# A minibinder on the strand and helices of an SDR oxidoreductase

The surface covered by this binder is a largely hydrophobic strand, flanked by helices and edged with loops that carry charged residues. It belongs to an SDR family NAD(P)-dependent oxidoreductase from Rhodospirillales, and the sequence used may be just one domain. All structures and binding outcomes here are computed; none has been measured.

Target: MKDFAGKTVIVTGAASGFGKATATRFHEKGASVVLVDKDAETLKSVAEQFADNALAITCDVSDPEAVEQMFSRAIGHCHRAFRAA

Starting binder, 92 residues: QLIIKLIPIEFDSEDGKYSMYIPEIIDKDDPDKYIIIVFNNPDIKPEFIIKAMFGEKNDFKLIKKIEGKNVTTYIFENDKGEIIIFIIKKKQ

A model of the two together, with the target as the first chain:
């Protein structure tokens, strides 16, 4: 059973360790994952390991303007891909 | 009234083993009206992030705080019934 089917999960620090593992587990349970990290190169490598239902956004979460832009992108993408259908 | 199902999650990562419970909100008229945000930085304050996303005059209020072994979970709800769940990694 996919406990998180139709849910959006945003994971910061997704390029390594806890964040990457957590994103993987949510994705396995059916979530659409938004992978967020300031390390764009590592994030790209991590995102390639997800086949679908994943979006990578480079963002420094200590910057309020970057957070606002990241969230706007995350919600817009998931709305188009999942809510509009 | 909020009905919360706690889903057990265990996983290995590069920096250790983690065990946590992840909330799923069941009793909403629209179960897709909540977002889960995971932070790998224990210094993050959920109110800071909410202000960045929704502005200083947002109507989100903390309704539940769940202390776990590896994470602290914060559940916020606004007057429209929209839910934001923060899952924040604890400092080692």
């Amino acid at each position: 059973m996919k406990d998180f089917a139709g849910k959006t999960v945003i994971v910061t620090g997704a390029a390594s360790g806890f964040g990457k593992a957590t994103a993987t587990r949510f994705h396995e349970k059916g979530a659409s994952v938004v992978l967020v990290d300031k390390d764009a190169e590592t994030l790209k490598s991590v995102a390639e390991q997800f086949a679908d239902n994943a979006l990578a956004i480079t963002c420094d979460v200590s910057d309020p303007e970057a957070v606002e832009q990241m969230f706007s992108r995350a919600i817009g993408h998931c709305h188009r891909a999942f809510r509009a259908a | 009234q909020l009905i919360i199902k706690l889903i057990p999650i265990e996983f290995d990562s590069e920096d250790g083993k983690y065990s946590m419970y992840i909330p799923e909100i069941i009793d909403k008229d629209d179960p897709d009206k909540y977002i889960i945000i995971v932070f790998n930085n224990p210094d993050i304050k959920p109110e800071f992030i909410i202000k960045a996303m929704f502005g200083e005059k947002n109507d989100f209020k903390l309704i539940k705080k769940i202390e776990g072994k590896n994470v602290t979970t914060y559940i916020f709800e606004n007057d429209k019934g929209e839910i934001i769940i923060f899952i924040i990694k604890k400092k080692q």

The binder's third strand pairs with target residues T8 to T12, and its side chains reach target F4, F18 and F26 on one side and F71 on the other. Each design is compared with the working design, the best so far, which stays in place unless bettered. Mutations always refer to the binder.

## The paired strand and its flanks

The first design changes D to V at position 15 and V to I at position 38, and is strongly disfavored by the calculation. No reliable complex emerges. Binder D15 has no steady target contact, whereas V38 hydrogen-bonds to the target strand and sits against target V11, F18 and T22. Isoleucine may crowd that site, but the loop mutation could equally be responsible.

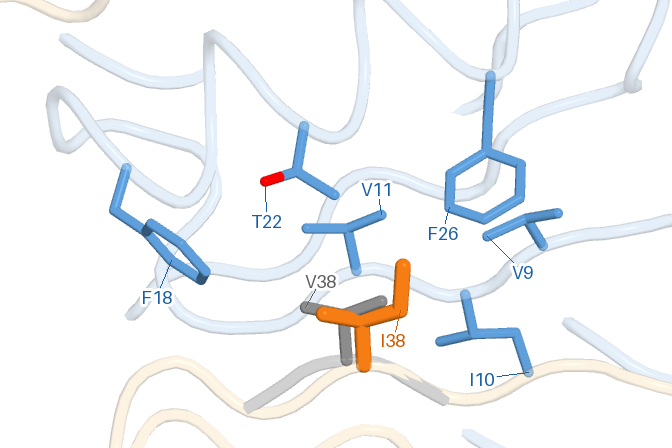
V to I at position 38, with the old side chain gray, the new one orange and target residues, including V11, F18 and T22, blue. Dashes in these pictures mark polar contacts in a single prediction; the text counts only contacts that most of the models share.

Changing D to E at position 32 and A to V at position 52 leaves predicted binding about level. The longer glutamate reaches target H79, and the valine, on the binder's helix, settles against target P64, V67 and E68. Binder I35 loses target F71, perhaps offsetting these additions.

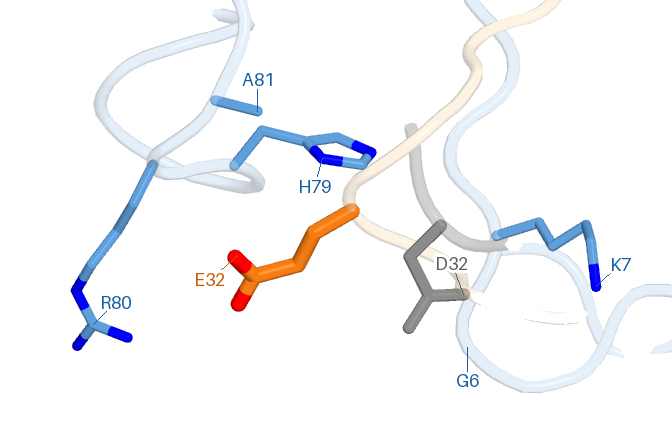
D to E at position 32, near target G6, K7, H79 and R80.

D to S at position 15, with I to V at position 37, brings a large predicted loss and no dependable pose. Binder I37 normally lies against target I10 and F71. Since both designs that replace D15 fare badly, this aspartate may support the binder's own loop.

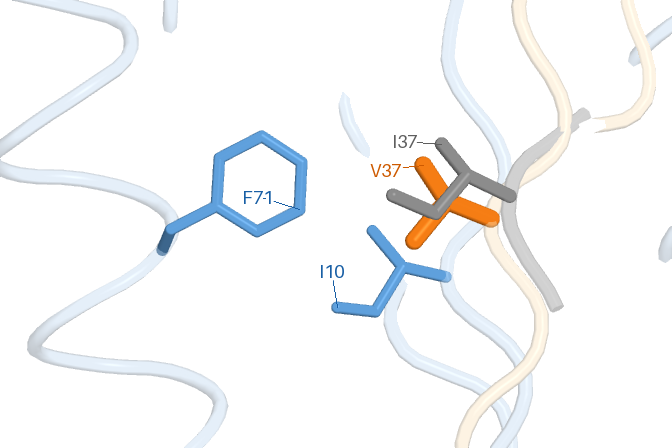
I to V at position 37, beside target I10 and F71.

E to K at position 24, with A to V at position 52, comes out ahead in the prediction. Binder E24 holds a negative charge close to target D3; lysine turns that repulsion into a salt bridge and also hydrogen-bonds to the D3 backbone. The valine repeats its earlier contacts. Charge reversal is the likelier explanation, though it is not tested alone, and both mutations enter the working design.

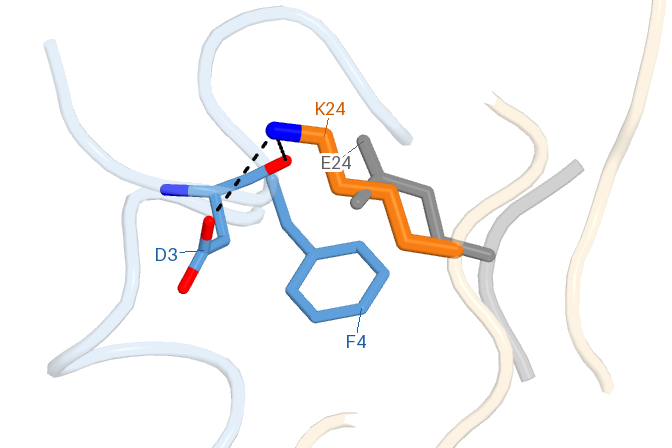
E to K at position 24, beside target D3 and F4.

F to Y at position 11 and I to M at position 36 are predicted to impair binding severely. The tyrosine loses target F18. The methionine still meets target F4, V9 and F26, but its backbone no longer pairs with target T8, and binder K24 loses its salt bridge. A branched residue may hold this strand in shape better than flexible methionine.

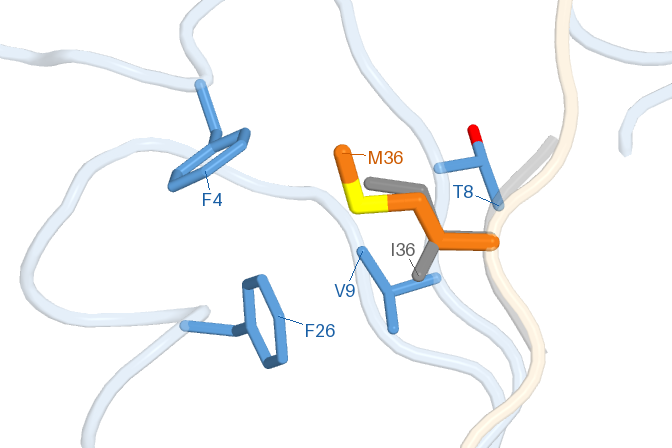
I to M at position 36, among target F4, T8, V9 and F26.

## The rim around target K7 and F18

The calculation disfavors D to R at position 29 combined with K to R at position 89. Binder D29 gives up its salt bridge and hydrogen bond to target K7, although binder D32 picks up a bridge there. Position 89 stays against target F18. A positive charge near the target lysine may be unwelcome.

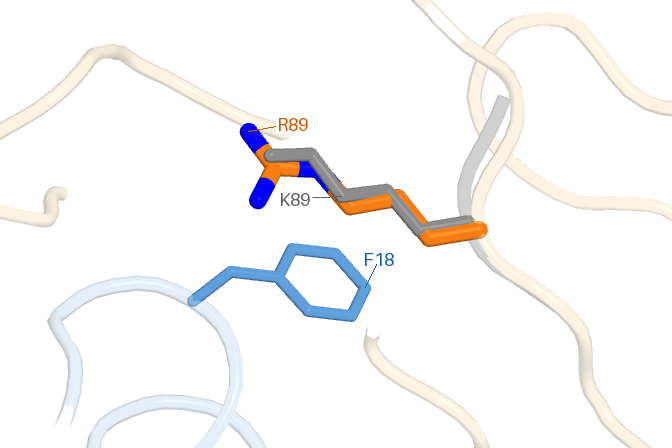
K to R at position 89, beside target F18.

With P to H at position 23 and K to Y at position 89, the design falls far behind in the prediction, which finds no convincing placement. Binder P23 only grazes target F4, so any role it has may be in shaping the binder. Tyrosine may also fit target F18 less well than a slender lysine.

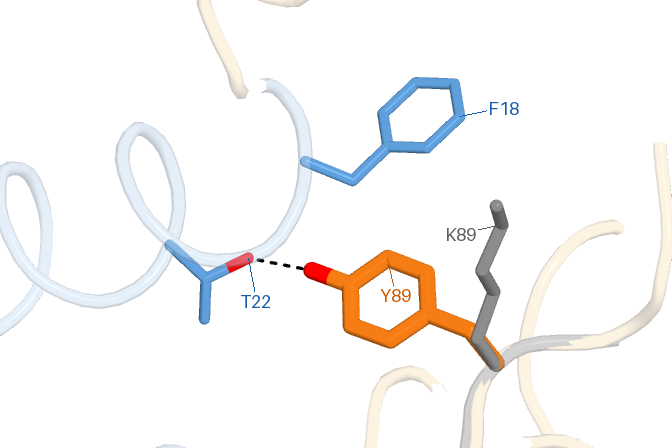
K to Y at position 89, near target F18 and T22.

Y to W at position 34 and F to Y at position 54 make no clear difference to predicted binding. The tryptophan adds contact with target F4 and a backbone hydrogen bond to target K7. Position 54 keeps target F82, while binder I84 loses it. These sites appear to tolerate modest aromatic exchanges.

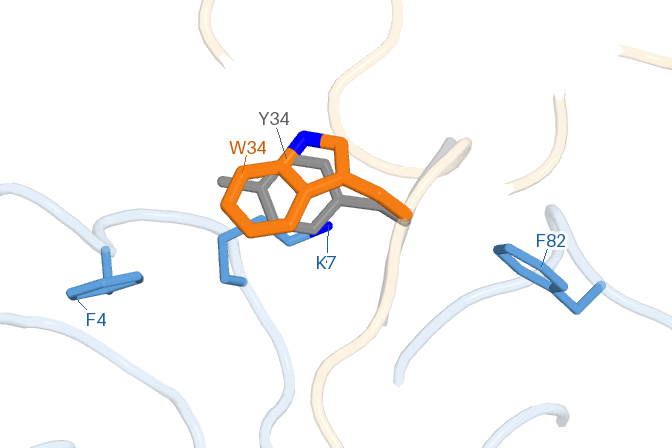
Y to W at position 34, near target F4, K7 and F82.

A large predicted loss follows E to G at position 14 and K to R at position 33. The original loop residues only brush target G17 and F82, respectively, and their replacements make no steady contact. Such faint contacts do not explain the size of the loss.

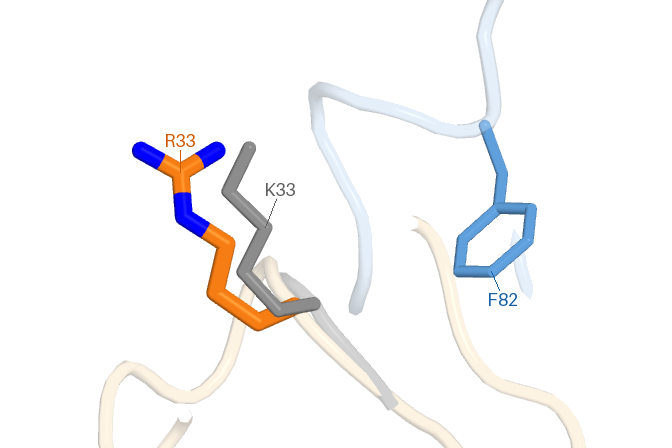
K to R at position 33, near target F82.

P to T at position 31, with K to Y at position 89, is heavily disfavored by the calculation and yields no trustworthy complex. Binder P31 makes a backbone hydrogen bond to target H79, and its ring may brace the loop. The tyrosine, shared with another large loss, is also suspect.

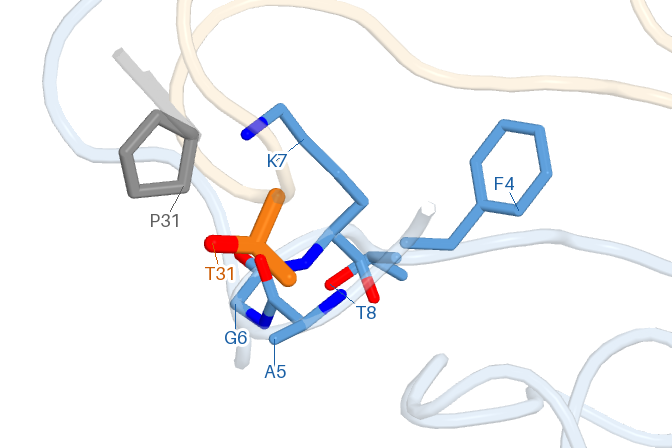
P to T at position 31, overlaid on the earlier design's pose, near target F4, G6 and K7.

## The helix face and the neighboring loops

F to W at position 48 and K to M at position 89 come out far behind in the prediction, without a credible pose. Binder F48 rests on target P64, where tryptophan may be too bulky. Methionine keeps a long chain but drops the charge. Every replacement of binder K89 accompanies a loss, though always alongside another mutation.

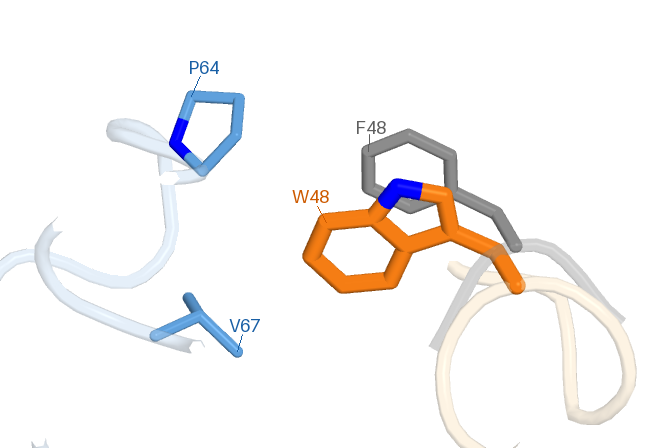
F to W at position 48, near target P64 and V67.

Predicted binding is essentially unchanged by D to E at position 29 and I to V at position 37. The glutamate loses the bonds to target K7, suggesting they are dispensable, and the valine touches target I10 and F71. Its tolerance here points to position 15 in the earlier loss involving this valine.

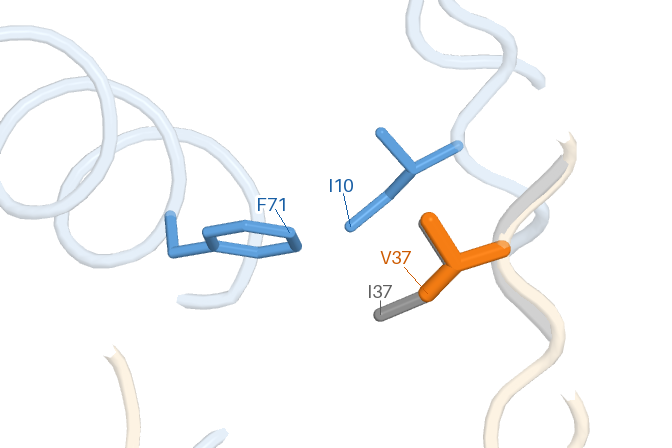
I to V at position 37, next to target I10 and F71.

D to E at position 32 and N to D at position 40 give a predicted gain and are carried into the working design. Position 32 trades a salt bridge with target R80 for hydrogen bonds involving the backbone at target H79 and R80, and lies against R80. Position 40 eases away from target F18. The glutamate's reach may help, but it brings no gain in its earlier pairing, so neither mutation earns sole credit.

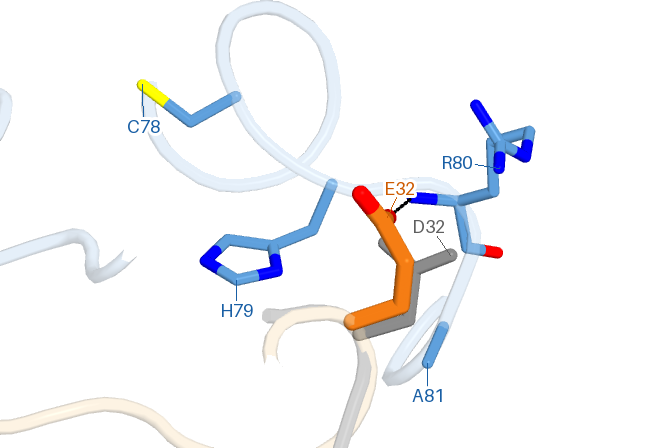
D to E at position 32, beside target C78, H79, R80 and A81.

K to H at position 24, with K to M at position 33, is predicted to impair binding. Shorter and mostly uncharged, histidine touches target F4 but forfeits both bonds to target D3, which supports the value of lysine here. The methionine only skims target F82, and other binder contacts with target K7 and H79 lapse.

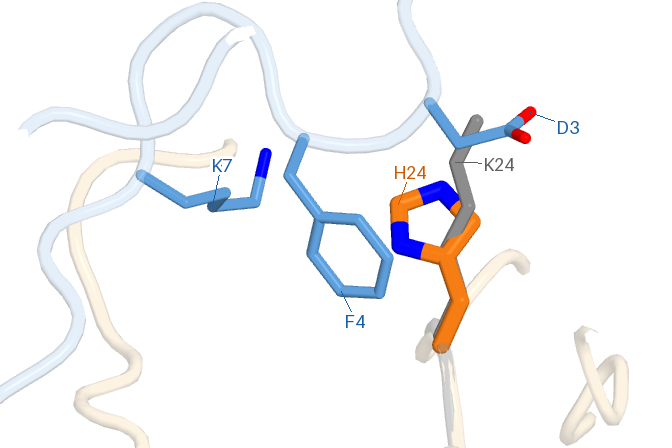
K to H at position 24, near target D3, F4 and K7.

The calculation strongly disfavors P to L at position 23 together with F to W at position 54, and cannot place the binder reliably. Binder F54 lies against target F71 and F82, a site that accepts tyrosine but may lack room for tryptophan. Removing binder P23 again coincides with a large loss.

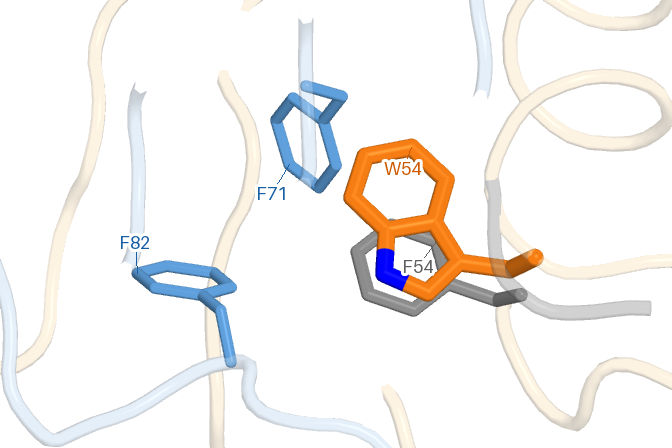
F to W at position 54, overlaid on the earlier design's pose, with target F71 and F82.

## Strand edges and the hydrophobic core

E to P at position 10 and E to D at position 14 produce a steep predicted loss. The proline gains a backbone hydrogen bond to target R25, while the shorter aspartate slips away from target S16 and G17. Contacts also shift elsewhere, with binder F11 leaving target T22. Proline lacks an amide hydrogen and may distort the binder's first strand.

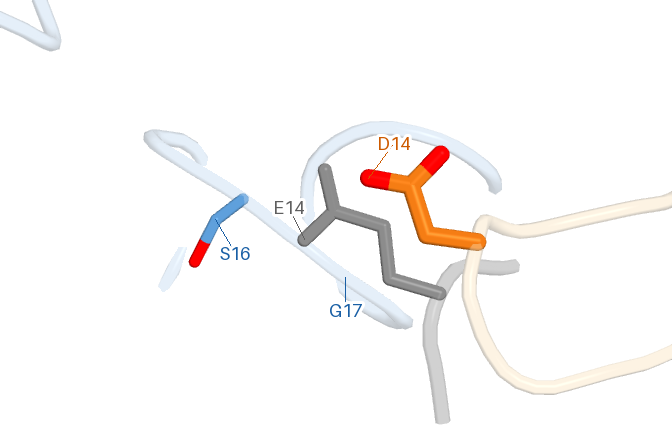
E to D at position 14, near target S16 and G17.

K to Y at position 5 and I to Y at position 83 come out behind in the prediction. Neither ring finds a real partner: position 5 loses its light touch on target D3, and position 83 still only grazes target F82. Binder K24 also loses its bridge to D3, a plausible cause.

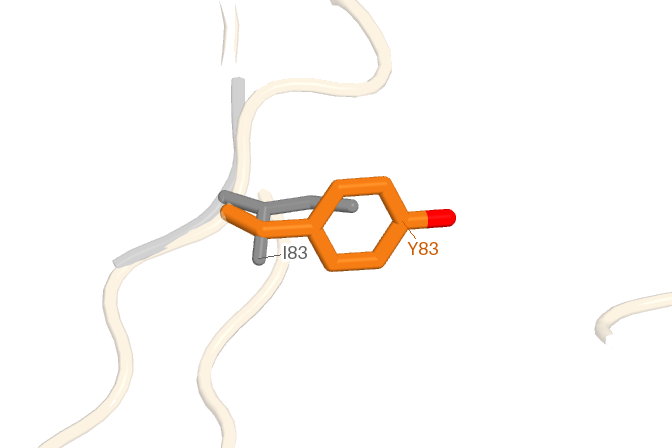
I to Y at position 83, with no target residue close enough to be drawn.

Y to W at position 34, with I to S at position 36, is predicted to impair binding greatly, leaving no well-defined complex. Because the tryptophan is tolerated earlier, serine is the likelier cause. Small and polar, it would leave the hollow among target F4, V9 and F26 unfilled.

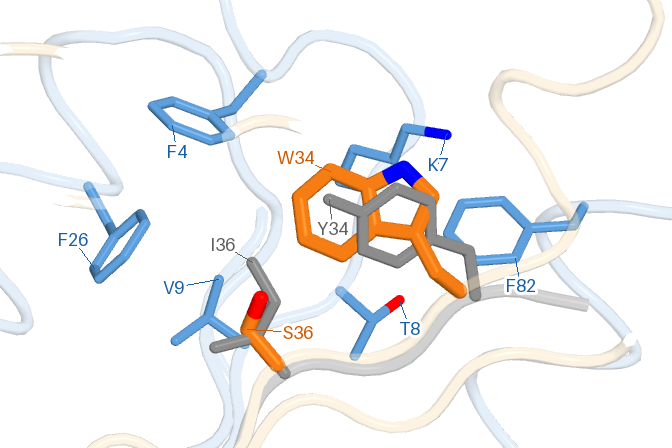
Y to W at position 34 and I to S at position 36, near target F4, K7, V9 and F26.

I to L at position 22 and I to L at position 35 are favored by the calculation, and both join the working design. Binder L22 keeps target F4 and F26 and adds K29. Binder L35 keeps target F71, I75 and F82 and exchanges H79 for I10. Moving the branch point may improve the fit without adding bulk, and binder P31 and Y34 gain backbone hydrogen bonds to target K7.

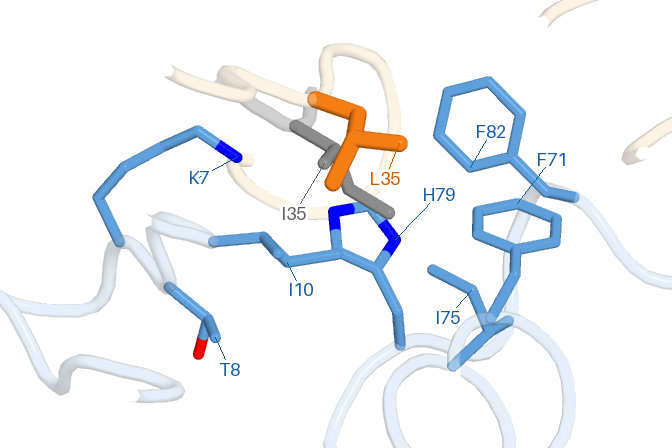
I to L at position 35, among target I10, F71, I75 and F82.

## What this target wants from a binder

The best design overall carries L22, K24, E32, L35, D40 and V52. It comes out far ahead of the start in the prediction, with a confidently modelled interface.

Final binder: QLIIKLIPIEFDSEDGKYSMYLPKIIDKDDPEKYLIIVFDNPDIKPEFIIKVMFGEKNDFKLIKKIEGKNVTTYIFENDKGEIIIFIIKKKQ

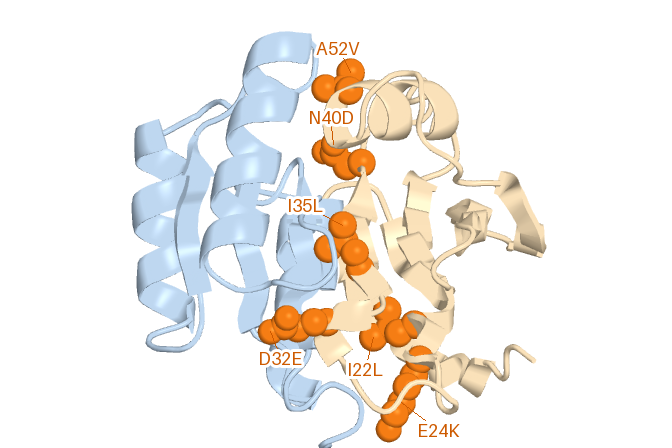
The whole final complex, with the target pale blue, the binder pale orange and the side chains that differ from the start as orange spheres.

The predictions favor a binder strand paired with target I10 and T12, with aliphatic side chains on both faces. Binder L22 and I36 cover target F4 and F26, V38 meets target F18 and T22, and L35 and I37 (or valine) cover target I10. On the binder's helix, F48, V52 and F54 extend the hydrophobic surface across target P64, V67, F71 and F82. At the rim, the favored designs place lysine at binder position 24 opposite target D3, glutamate at 32 beside target H79 and R80, and F11 and K89 against target F18.

The predictions argue against a negative charge facing target D3, a small polar residue at binder position 36, and tryptophan at 48 or 54. They also favor keeping binder E14, D15, P23 and P31, despite their sparse target contacts. Because every design changes a pair of residues, these single-position preferences remain inferences.